Side-chain changes in an antibody Fv against a bacterial gamma-butyrobetaine hydroxylase-like protein

The target was a bacterial gamma-butyrobetaine hydroxylase-like N-terminal domain-containing protein: MSPQKLEIENSDTLKITWNDNSVDKIKLVDLRKNCPCAICSSQEPGSDEMIVRRYIDSQVQVASISPVGQYAINIIWKDGHNTGIYEYDYLKELAGKFKVN

Starting Fv (heavy chain H: and light chain L:, each numbered sequentially): VH: EVQLVESGGGLVQPGGSLRLSCAASGFTSSNFNLHWVRQAPGKGLEWVASINSKFDIKYYADSVKGRFTISADTSKNTAYLQMNSLRAEDTAVYYCARESDDDPTDTALPYWGQGTLVTVSS VL: DIQMTQSPSSLSASVGDRVTITCRASQSISDFLAWYQQKPGKAPKLLIYSATSLQSGVPSRFSGSRSGTDFTLTISSLQPEDFATYYCQQTLDPPYTFGEGTKVEIK

Backbone model:
Amino acid sequence: MSPQKLEIENSDTLKITWNDNSVDKIKLVDLRKNCPCAICSSQEPGSDEMIVRRYIDSQVQVASISPVGQYAINIIWKDGHNTGIYEYDYLKELAGKFKVN
Amino acid sequence: EVQLVESGGGLVQPGGSLRLSCAASGFTSSNFNLHWVRQAPGKGLEWVASINSKFDIKYYADSVKGRFTISADTSKNTAYLQMNSLRAEDTAVYYCARESDDDPTDTALPYWGQGTLVTVSS
Amino acid sequence: DIQMTQSPSSLSASVGDRVTITCRASQSISDFLAWYQQKPGKAPKLLIYSATSLQSGVPSRFSGSRSGTDFTLTISSLQPEDFATYYCQQTLDPPYTFGEGTKVEIK
């Protein structure tokens, strides 16, 4: 399953229209928090004790999106972070985990 | 050998329309990131629009929003710039330029066509 | 929109001179900056991408550097074929704006 169209809604949401015409939406902050790059994935998120991560606007705003092969996208964020490669299966997983109406 | 060739330029009256084409050959990917950049006579470069052909993601300069439409036909390796409501200040050489296929995280433009002249004059 | 302020607008130099051209971004663009050379009647030619990386086939006398939002193109020893107009472009956030250009002329 691959995306046929990608749109940014309300400056905070990625809308994915898949090739079967189904639609998923993912908040940009959830995409950034779950960036799969080696640096981001090596950090241990979500300890309840004393670890608070706050994102500034440029870290959760998209500058551009490019295809990677036929299986993924790369997101360039407005803070310049560009190392995350989001496989289509992973995007589908995130959309299910972080459902947006 | 990679090549970009623009066509469709010409003389048009204010308020008229033109469609520019950018045909690509020699590239290995059917997906492309293509930009239109223009240069008025004796002036600098002005970025106009870009498209990611895979996801139909489009961006426009404010000076052309609502008047110009970028599009792509990946089966023909061709991008288009539909220019409506043309004004005298749109007179320029229009270049198409393409990002590298090898680095999807770099939006610099290693590949350029030779340009096509658009003249908007009454 | 990100504004690119390029200076000088023109300069005169002799063959063999060291030439520097600067470009300032109105906000942080990380290393997302490209430099182009353009000769009259020709399309621009990419020289430097990602602020400091030399494009394939470009002579090593060209180099780029960054300090914060200030970017510099340096030609270490100007050659006769280097008389041209040079442009910077921010490549982070659309619209991908260019600087106004710097014309390098024979002194």
């Amino acid at each position: 399953m691959s995306p046929q169209k990608l749109e940014i809604e309300n400056s905070d949401t990625l809308k994915i229209t898949w090739n079967d015409n189904s639609v998923d939406k993912i908040k940009l902050v959830d995409l950034r928090k779950n960036c799969p790059c080696a640096i981001c994935s090596s950090q241990e998120p979500g300890s309840d004790e004393m670890i608070v991560r706050r994102y500034i606007d440029s870290q959760v705003q998209v500058a551009s999106i490019s295809p990677v092969g036929q299986y993924a996208i790369n997101i360039i964020w407005k803070d310049g972070h560009n190392t995350g490669i989001y496989e289509y299966d992973y995007l589908k997983e995130l959309a299910g985990k972080f459902k947006v109406n | 050998e990679v090549q970009l060739v623009e066509s469709g330029g010409g003389l048009v009256q204010p308020g008229g329309s033109l469609r520019l084409s950018c045909a690509a050959s020699g590239f290995t990917s059917s997906n492309f990131n293509l930009h239109w950049v223009r240069q008025a006579p004796g002036k600098g470069l002005e970025w106009v629009a870009s498209i990611n052909s895979k996801f139909d993601i489009k961006y426009y300069a404010d000076s052309v929003k609502g008047r110009f439409t970028i599009s792509a036909d990946t089966s023909k390796n061709t991008a288009y710039l539909q220019m409506n409501s043309l004004r005298a200040e749109d007179t320029a050489v229009y270049y198409c330029a393409r990002e590298s296929d090898d680095d999807p995280t770099d939006t610099a433009l290693p590949y350029w066509g030779q340009g096509t002249l658009v003249t908007v004059s009454s | 929109d990100i504004q690119m302020t390029q200076s000088p607008s023109s300069l005169s130099a002799s063959v063999g001179d060291r030439v520097t051209i600067t470009c300032r971004a109105s906000q942080s663009i990380s290393d997302f900056l490209a430099w182009y050379q353009q000769k009259p009647g020709k399309a621009p030619k990419l020289l430097i991408y990602s602020a400091t990386s030399l494009q394939s086939g470009v002579p090593s006398r060209f180099s780029g550097s960054r300090s914060g939002t200030d970017f510099t193109l340096t030609i270490s020893s100007l050659q006769p074929e280097d008389f041209a107009t040079y442009y910077c472009q921010q490549t982070l956030d659309p619209p991908y704006t260019f600087g106004e250009g710097t014309k390098v002329e024979i002194k």

All structures and binding effects described here were predicted by computation, not measured in a laboratory.

The first mutant, H:F55L/H:I57L/L:Y96H, scored about level with the starting design. H:Phe55 had packed against target Pro3, Leu6, Ile65, Pro67 and Ile73, a hydrophobic patch. Leucine lost Ile73 but added target Ser66 and a backbone hydrogen bond to Leu6, while H:Leu57 touched Ile65 instead of Leu6. L:His96 gave up a faint contact with target Ser64, and H:Pro104 lost its backbone hydrogen bond to Ser66. Gains and losses may have cancelled, and the starting design remained the parent sequence.

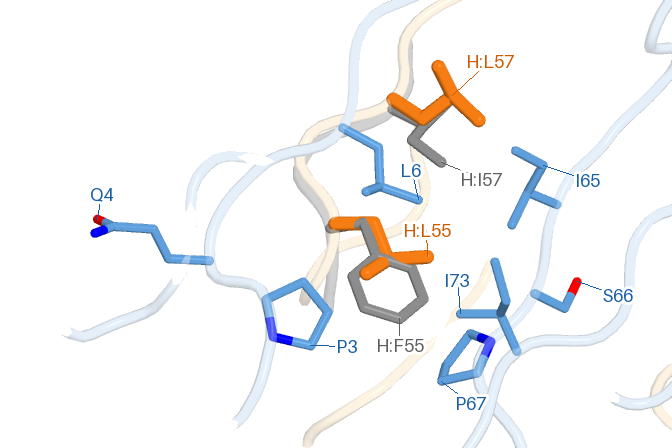
H:F55L/H:I57L near target Leu6, Ile65 and Pro67, with old side chains gray, new ones orange and target residues blue. Only one of the repeated predictions is pictured each time, with dashes for its possible hydrogen bonds; the text follows the consensus of the predictions, so the two can differ.

H:N52S/H:F55H/H:I57M was predicted to bind far worse. No reliable complex emerged, so there were no new contacts to read. A more polar histidine plausibly suited the hydrophobic patch poorly, but its effect could not be separated from the other changes.

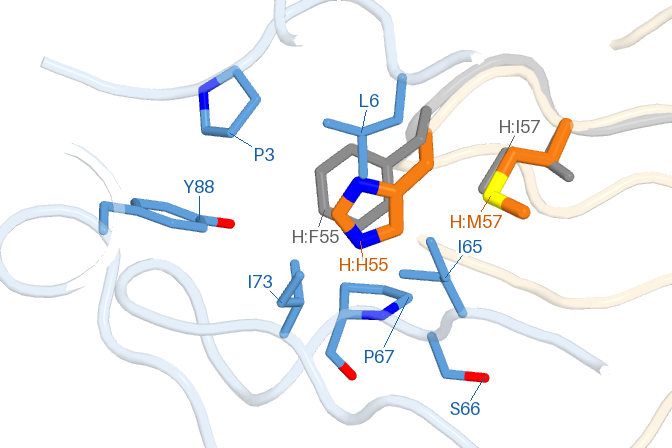
H:F55H/H:I57M beside target Pro3, Leu6, Pro67 and Ile73.

H:E99Q was expected to enhance affinity and became part of the parent sequence. Neither glutamate nor glutamine made a lasting target contact from this CDR-H3 position. The change removed a negative charge at nearly constant size, but the contacts did not explain the gain.

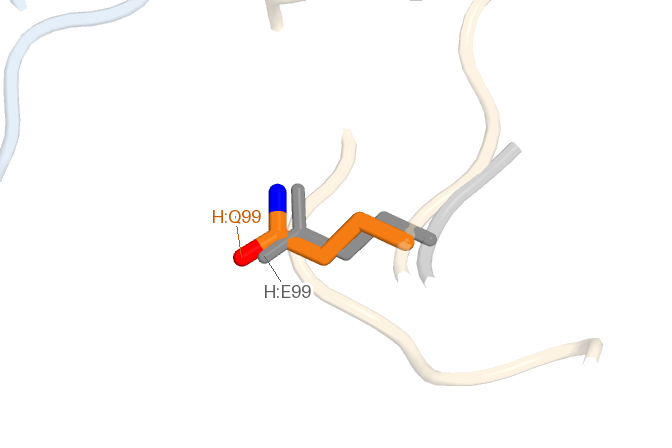
H:E99Q, with no target residue near enough to be shown.

With L:L92I/L:D93W, predicted affinity was much lower. In CDR-L3, L:Asp93 had formed a salt bridge with target Lys78, and L:Leu92 had brushed the surface around that lysine. The mutant could not be placed with confidence. Tryptophan cannot replace a charge pair, which offered one likely cause.

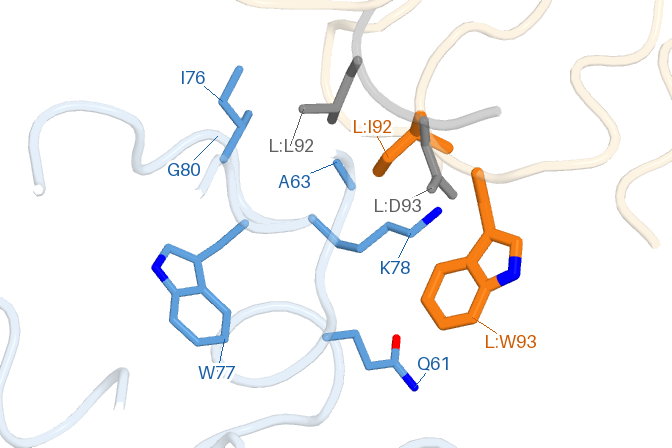
L:L92I/L:D93W near target Ile76, Trp77 and Lys78.

H:P104K/L:S30T/L:Y96M scored far below the parent sequence, with no dependable binding geometry. H:Pro104 had rested against target Val68, whereas the light-chain residues had made only glancing contacts. Trading a rigid, nonpolar ring for a flexible, charged side chain may have unsettled CDR-H3, although that change was never tested alone.

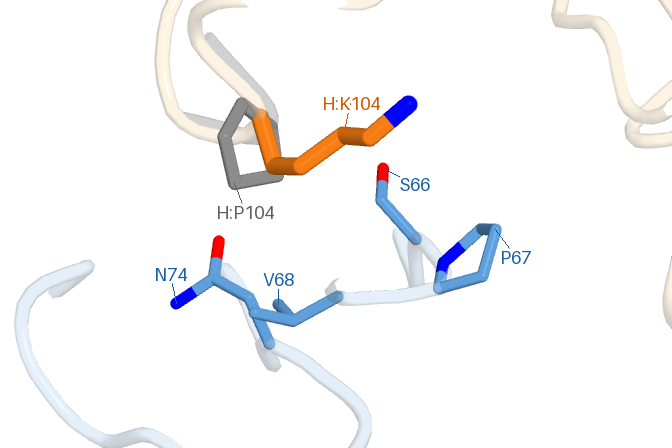
H:P104K alongside target Ser66, Val68 and Asn74.

The single change H:N52L was predicted to bind much worse. H:Asn52 had only grazed target Ile65, Ser66 and Pro67, and the mutant's placement was uncertain. Such light contacts did not account for the loss; perhaps this CDR-H2 position needed a polar group or could not accommodate leucine's shape.

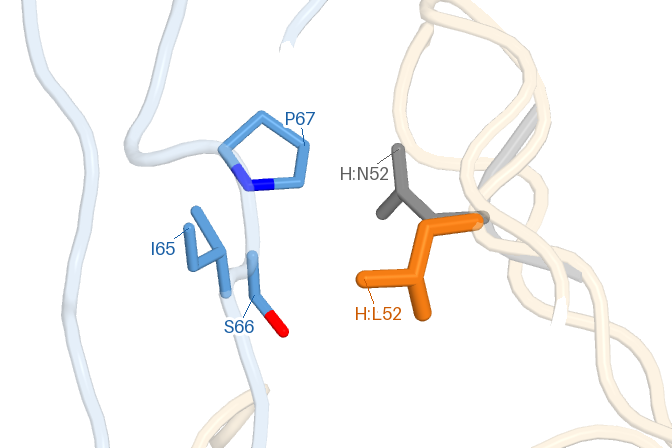
H:N52L next to target Ile65, Ser66 and Pro67.

H:Y59R/L:Y96R left predicted affinity about the same and was not kept. H:Arg59 preserved tyrosine's hydrogen bond to the backbone of target Ala63, while L:Arg96 lost the light touch on Ala63 and Ser64. Elsewhere, H:Phe55 reached target Ser66 and H:Asp56 formed a salt bridge with target Lys5, without a net benefit.

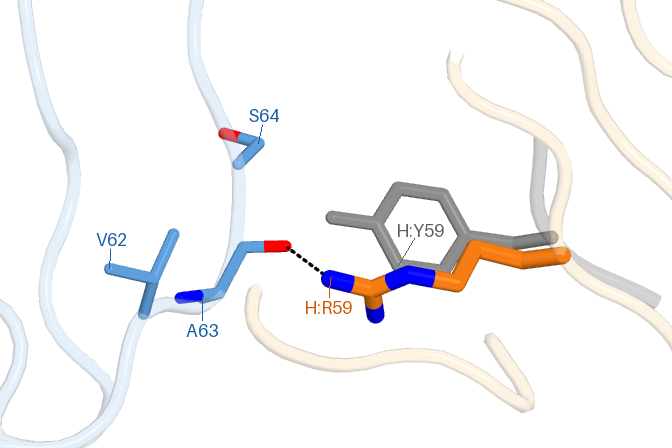
H:Y59R near target Val62, Ala63 and Ser64.

L:Y96R alone scored on a par with the parent sequence, which stayed unchanged. Tyrosine had skimmed target Ala63 and Ser64, and arginine skimmed only Ser64. Both side chains apparently contributed little here.

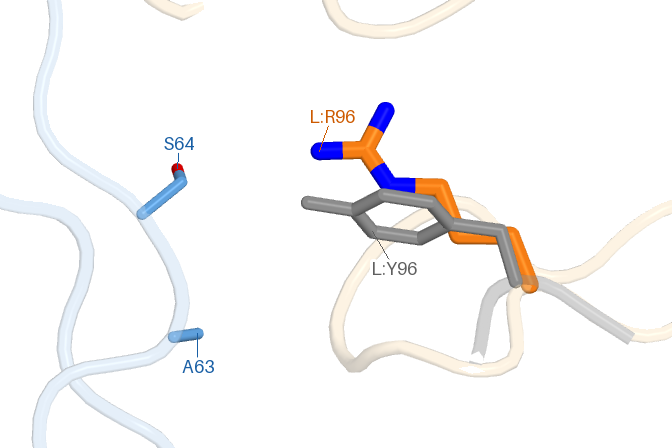
L:Y96R beside target Ala63 and Ser64.

H:N52Y/H:T105H/L:P94F was expected to reduce affinity sharply. H:Thr105 had packed against target Asn82, while H:Asn52 and L:Pro94 had sat lightly against the target, the latter at Ala63. All three replacements were bulkier, so crowding was plausible, but without a trustworthy complex or single changes none could be blamed individually.

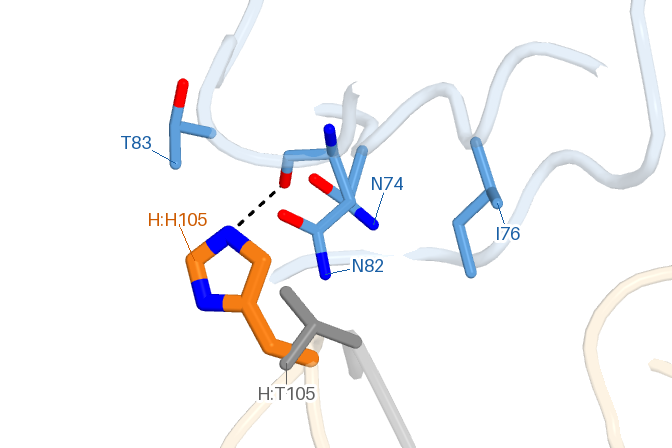
H:T105H among target Asn74, Ile76 and Asn82.

For H:F55L on its own, predicted affinity was far lower, and no convincing bound structure was found. Leucine may have filled the target's hydrophobic patch less fully than the phenyl ring. Yet it had been tolerated in the first mutant, alongside H:I57L/L:Y96H and before H:E99Q, so its cost seemed to depend on the surrounding sequence.

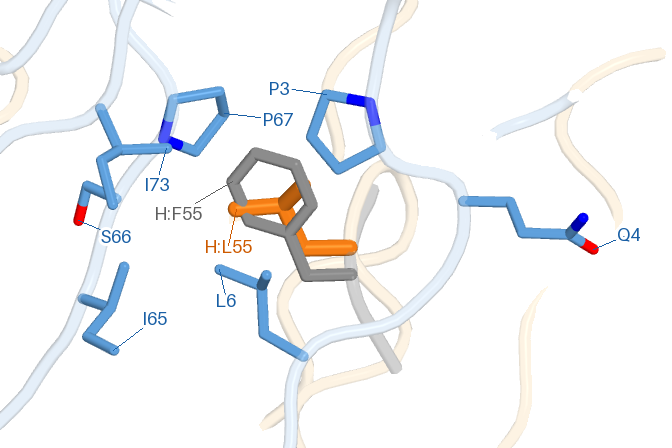
H:F55L with target Pro3, Leu6, Ile65, Pro67 and Ile73.

H:F55L/L:S30Y/L:D93Y was predicted to bind far worse and gave no well-defined complex. It removed the charge paired with target Lys78 and put a large ring where L:Ser30 had brushed target Asp79 and Gly80. Since H:F55L alone had already been very costly, the result said little about either tyrosine.

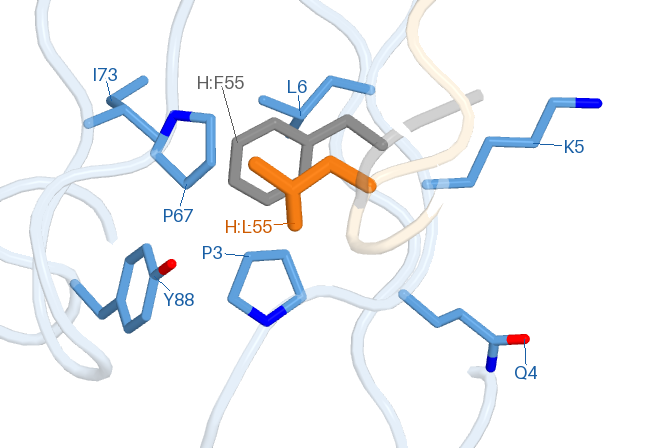
H:F55L near target Pro3, Leu6, Ile73 and Tyr88.

H:N52E/H:P110A/L:Y96R scored above the parent sequence and replaced it. H:Glu52 packed against target Pro67, which asparagine had only grazed. H:Ala110, like the proline, made no persistent contact, and L:Arg96 just reached target Ser64. H:Pro104 also gained target Asn74, while H:Phe55 lost target Ile65. Glutamate's longer reach with a polar tip was a reasonable explanation, especially as L:Y96R alone had been neutral, but no mutant isolated it.

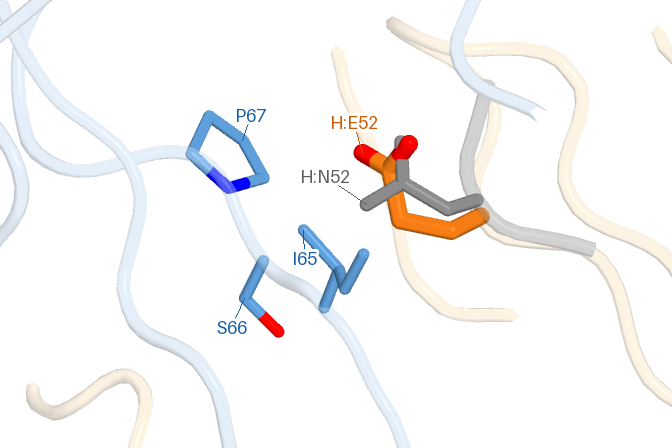
H:N52E alongside target Ile65, Ser66 and Pro67.

With H:Y59Q/H:A110P, predicted affinity was higher, and both changes were carried forward. H:Gln59 gave up the hydrogen bond to target Ala63, and the restored H:Pro110 still had no stable target contact. Meanwhile, H:Phe55 gained a backbone-to-backbone hydrogen bond with target Leu6. CDR-H2 may have settled more favorably, though the credit could not be divided between the changes.

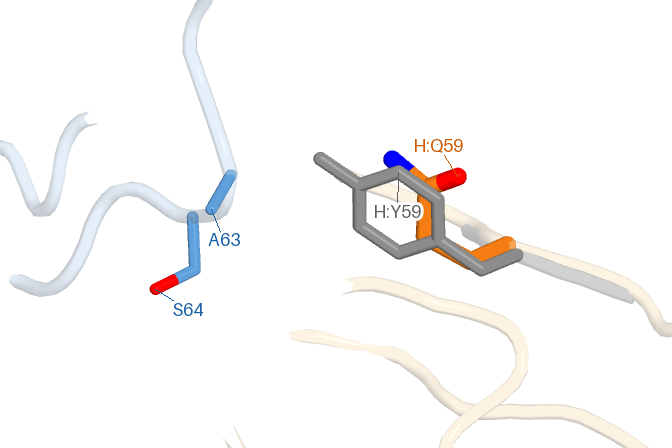
H:Y59Q next to target Ala63 and Ser64.

L:L92S was expected to reduce affinity greatly. L:Leu92 had lightly touched target Ala63, Ile76, Trp77, Lys78 and Gly80, and with serine the binding arrangement became uncertain. Leucine's nonpolar bulk may have filled space or supported CDR-L3 in a way that a small polar residue could not.

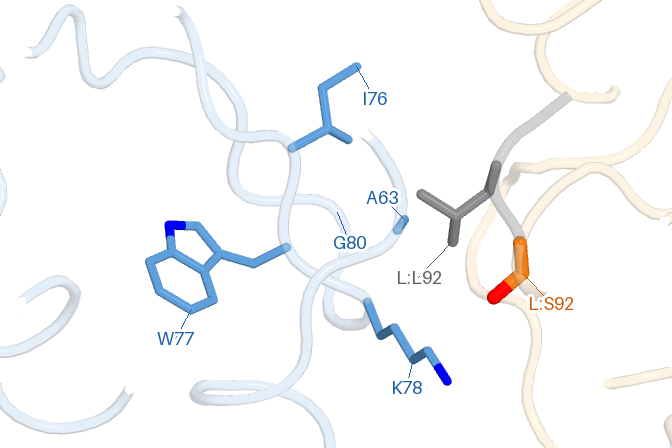
L:L92S near target Ala63, Ile76, Trp77 and Lys78.

H:F55Y/L:F32W scored far below the parent sequence and yielded no reliable structure of the complex. H:Phe55 had nestled among target Pro3, Leu6, Pro67, Ile73 and Tyr88, while L:Phe32 in CDR-L1 had covered target Ile76, Gly80 and Asn82. A hydroxyl in the hydrophobic patch, an oversized indole at the other site, or both could have been responsible.

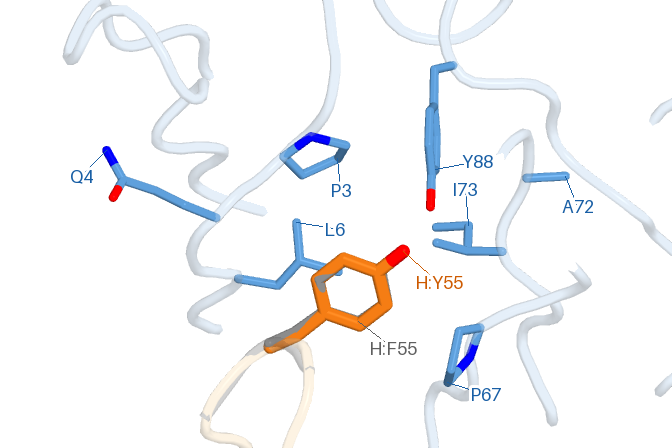
H:F55Y among target Pro3, Leu6, Pro67, Ile73 and Tyr88.

L:L92I was predicted to bind worse. Isoleucine packed against target Lys78 in place of leucine's broad, light contacts, and H:Gln59 gained a hydrogen bond to the backbone of target Ala63. These gains did not explain the decline; branching closer to the backbone may have fitted the loop less well. The loss was milder than with L:L92S, consistent with hydrophobic bulk being useful here.

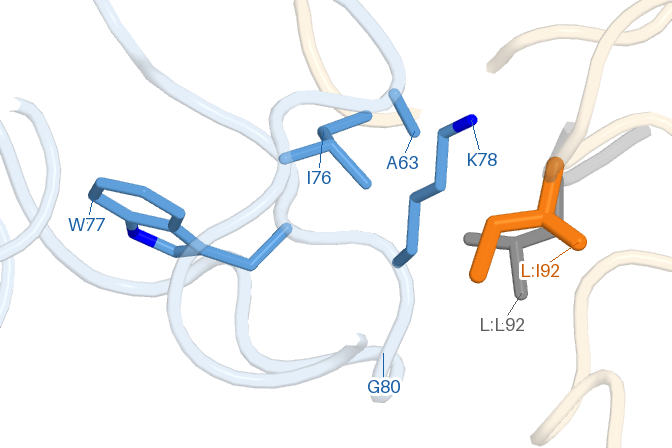
L:L92I beside target Ile76, Trp77, Lys78 and Gly80.

The best design overall carried H:N52E/H:Y59Q/H:E99Q/L:Y96R and was predicted to bind far better than the starting Fv, with a confidently modelled interface.

Its sequence: VH: EVQLVESGGGLVQPGGSLRLSCAASGFTSSNFNLHWVRQAPGKGLEWVASIESKFDIKQYADSVKGRFTISADTSKNTAYLQMNSLRAEDTAVYYCARQSDDDPTDTALPYWGQGTLVTVSS VL: DIQMTQSPSSLSASVGDRVTITCRASQSISDFLAWYQQKPGKAPKLLIYSATSLQSGVPSRFSGSRSGTDFTLTISSLQPEDFATYYCQQTLDPPRTFGEGTKVEIK

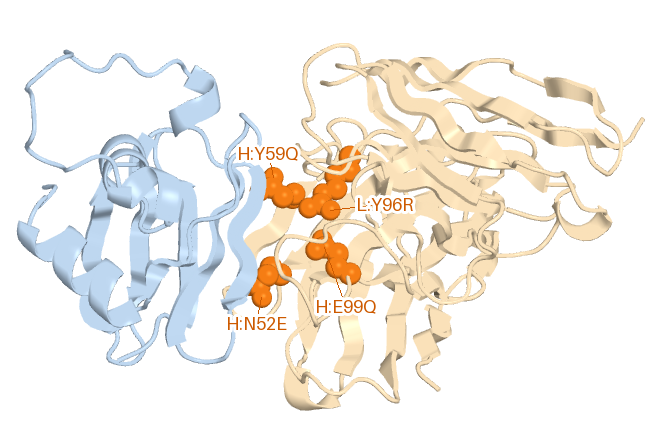
The whole final complex, with the target pale blue, the binder pale orange and the H:N52E/H:Y59Q/H:E99Q/L:Y96R side chains as orange spheres.

For this target, the predictions favored hydrophobic coverage of the patch around its Leu6 and Pro67, with the phenyl ring of H:Phe55 at the center and aliphatic H:Ile57 against target Leu6 and Ile65. Long side chains with polar ends suited the border, where H:Glu52 and H:Lys54 lay against target Pro67 and the lysine hydrogen-bonded to target Gln70. Compact H:Pro104 met target Val68 and Asn74, and H:Thr105 met target Asn82. Away from direct contact, neutral H:Gln99 was preferred to glutamate.

On the light chain, the predictions favored aromatic L:Phe32 over target Ile76, Gly80 and Asn82, the particular shape of L:Leu92, and acidic L:Asp93 opposite target Lys78. Positions H:59 and L:96 allowed more variety. The clearest changes to avoid were H:N52L, H:F55L alone, L:L92S and, less severely, L:L92I. Combinations that removed L:Asp93 or enlarged H:Pro104, H:Thr105 or L:Phe32 were also predicted to bind much worse, although those changes were never tested singly.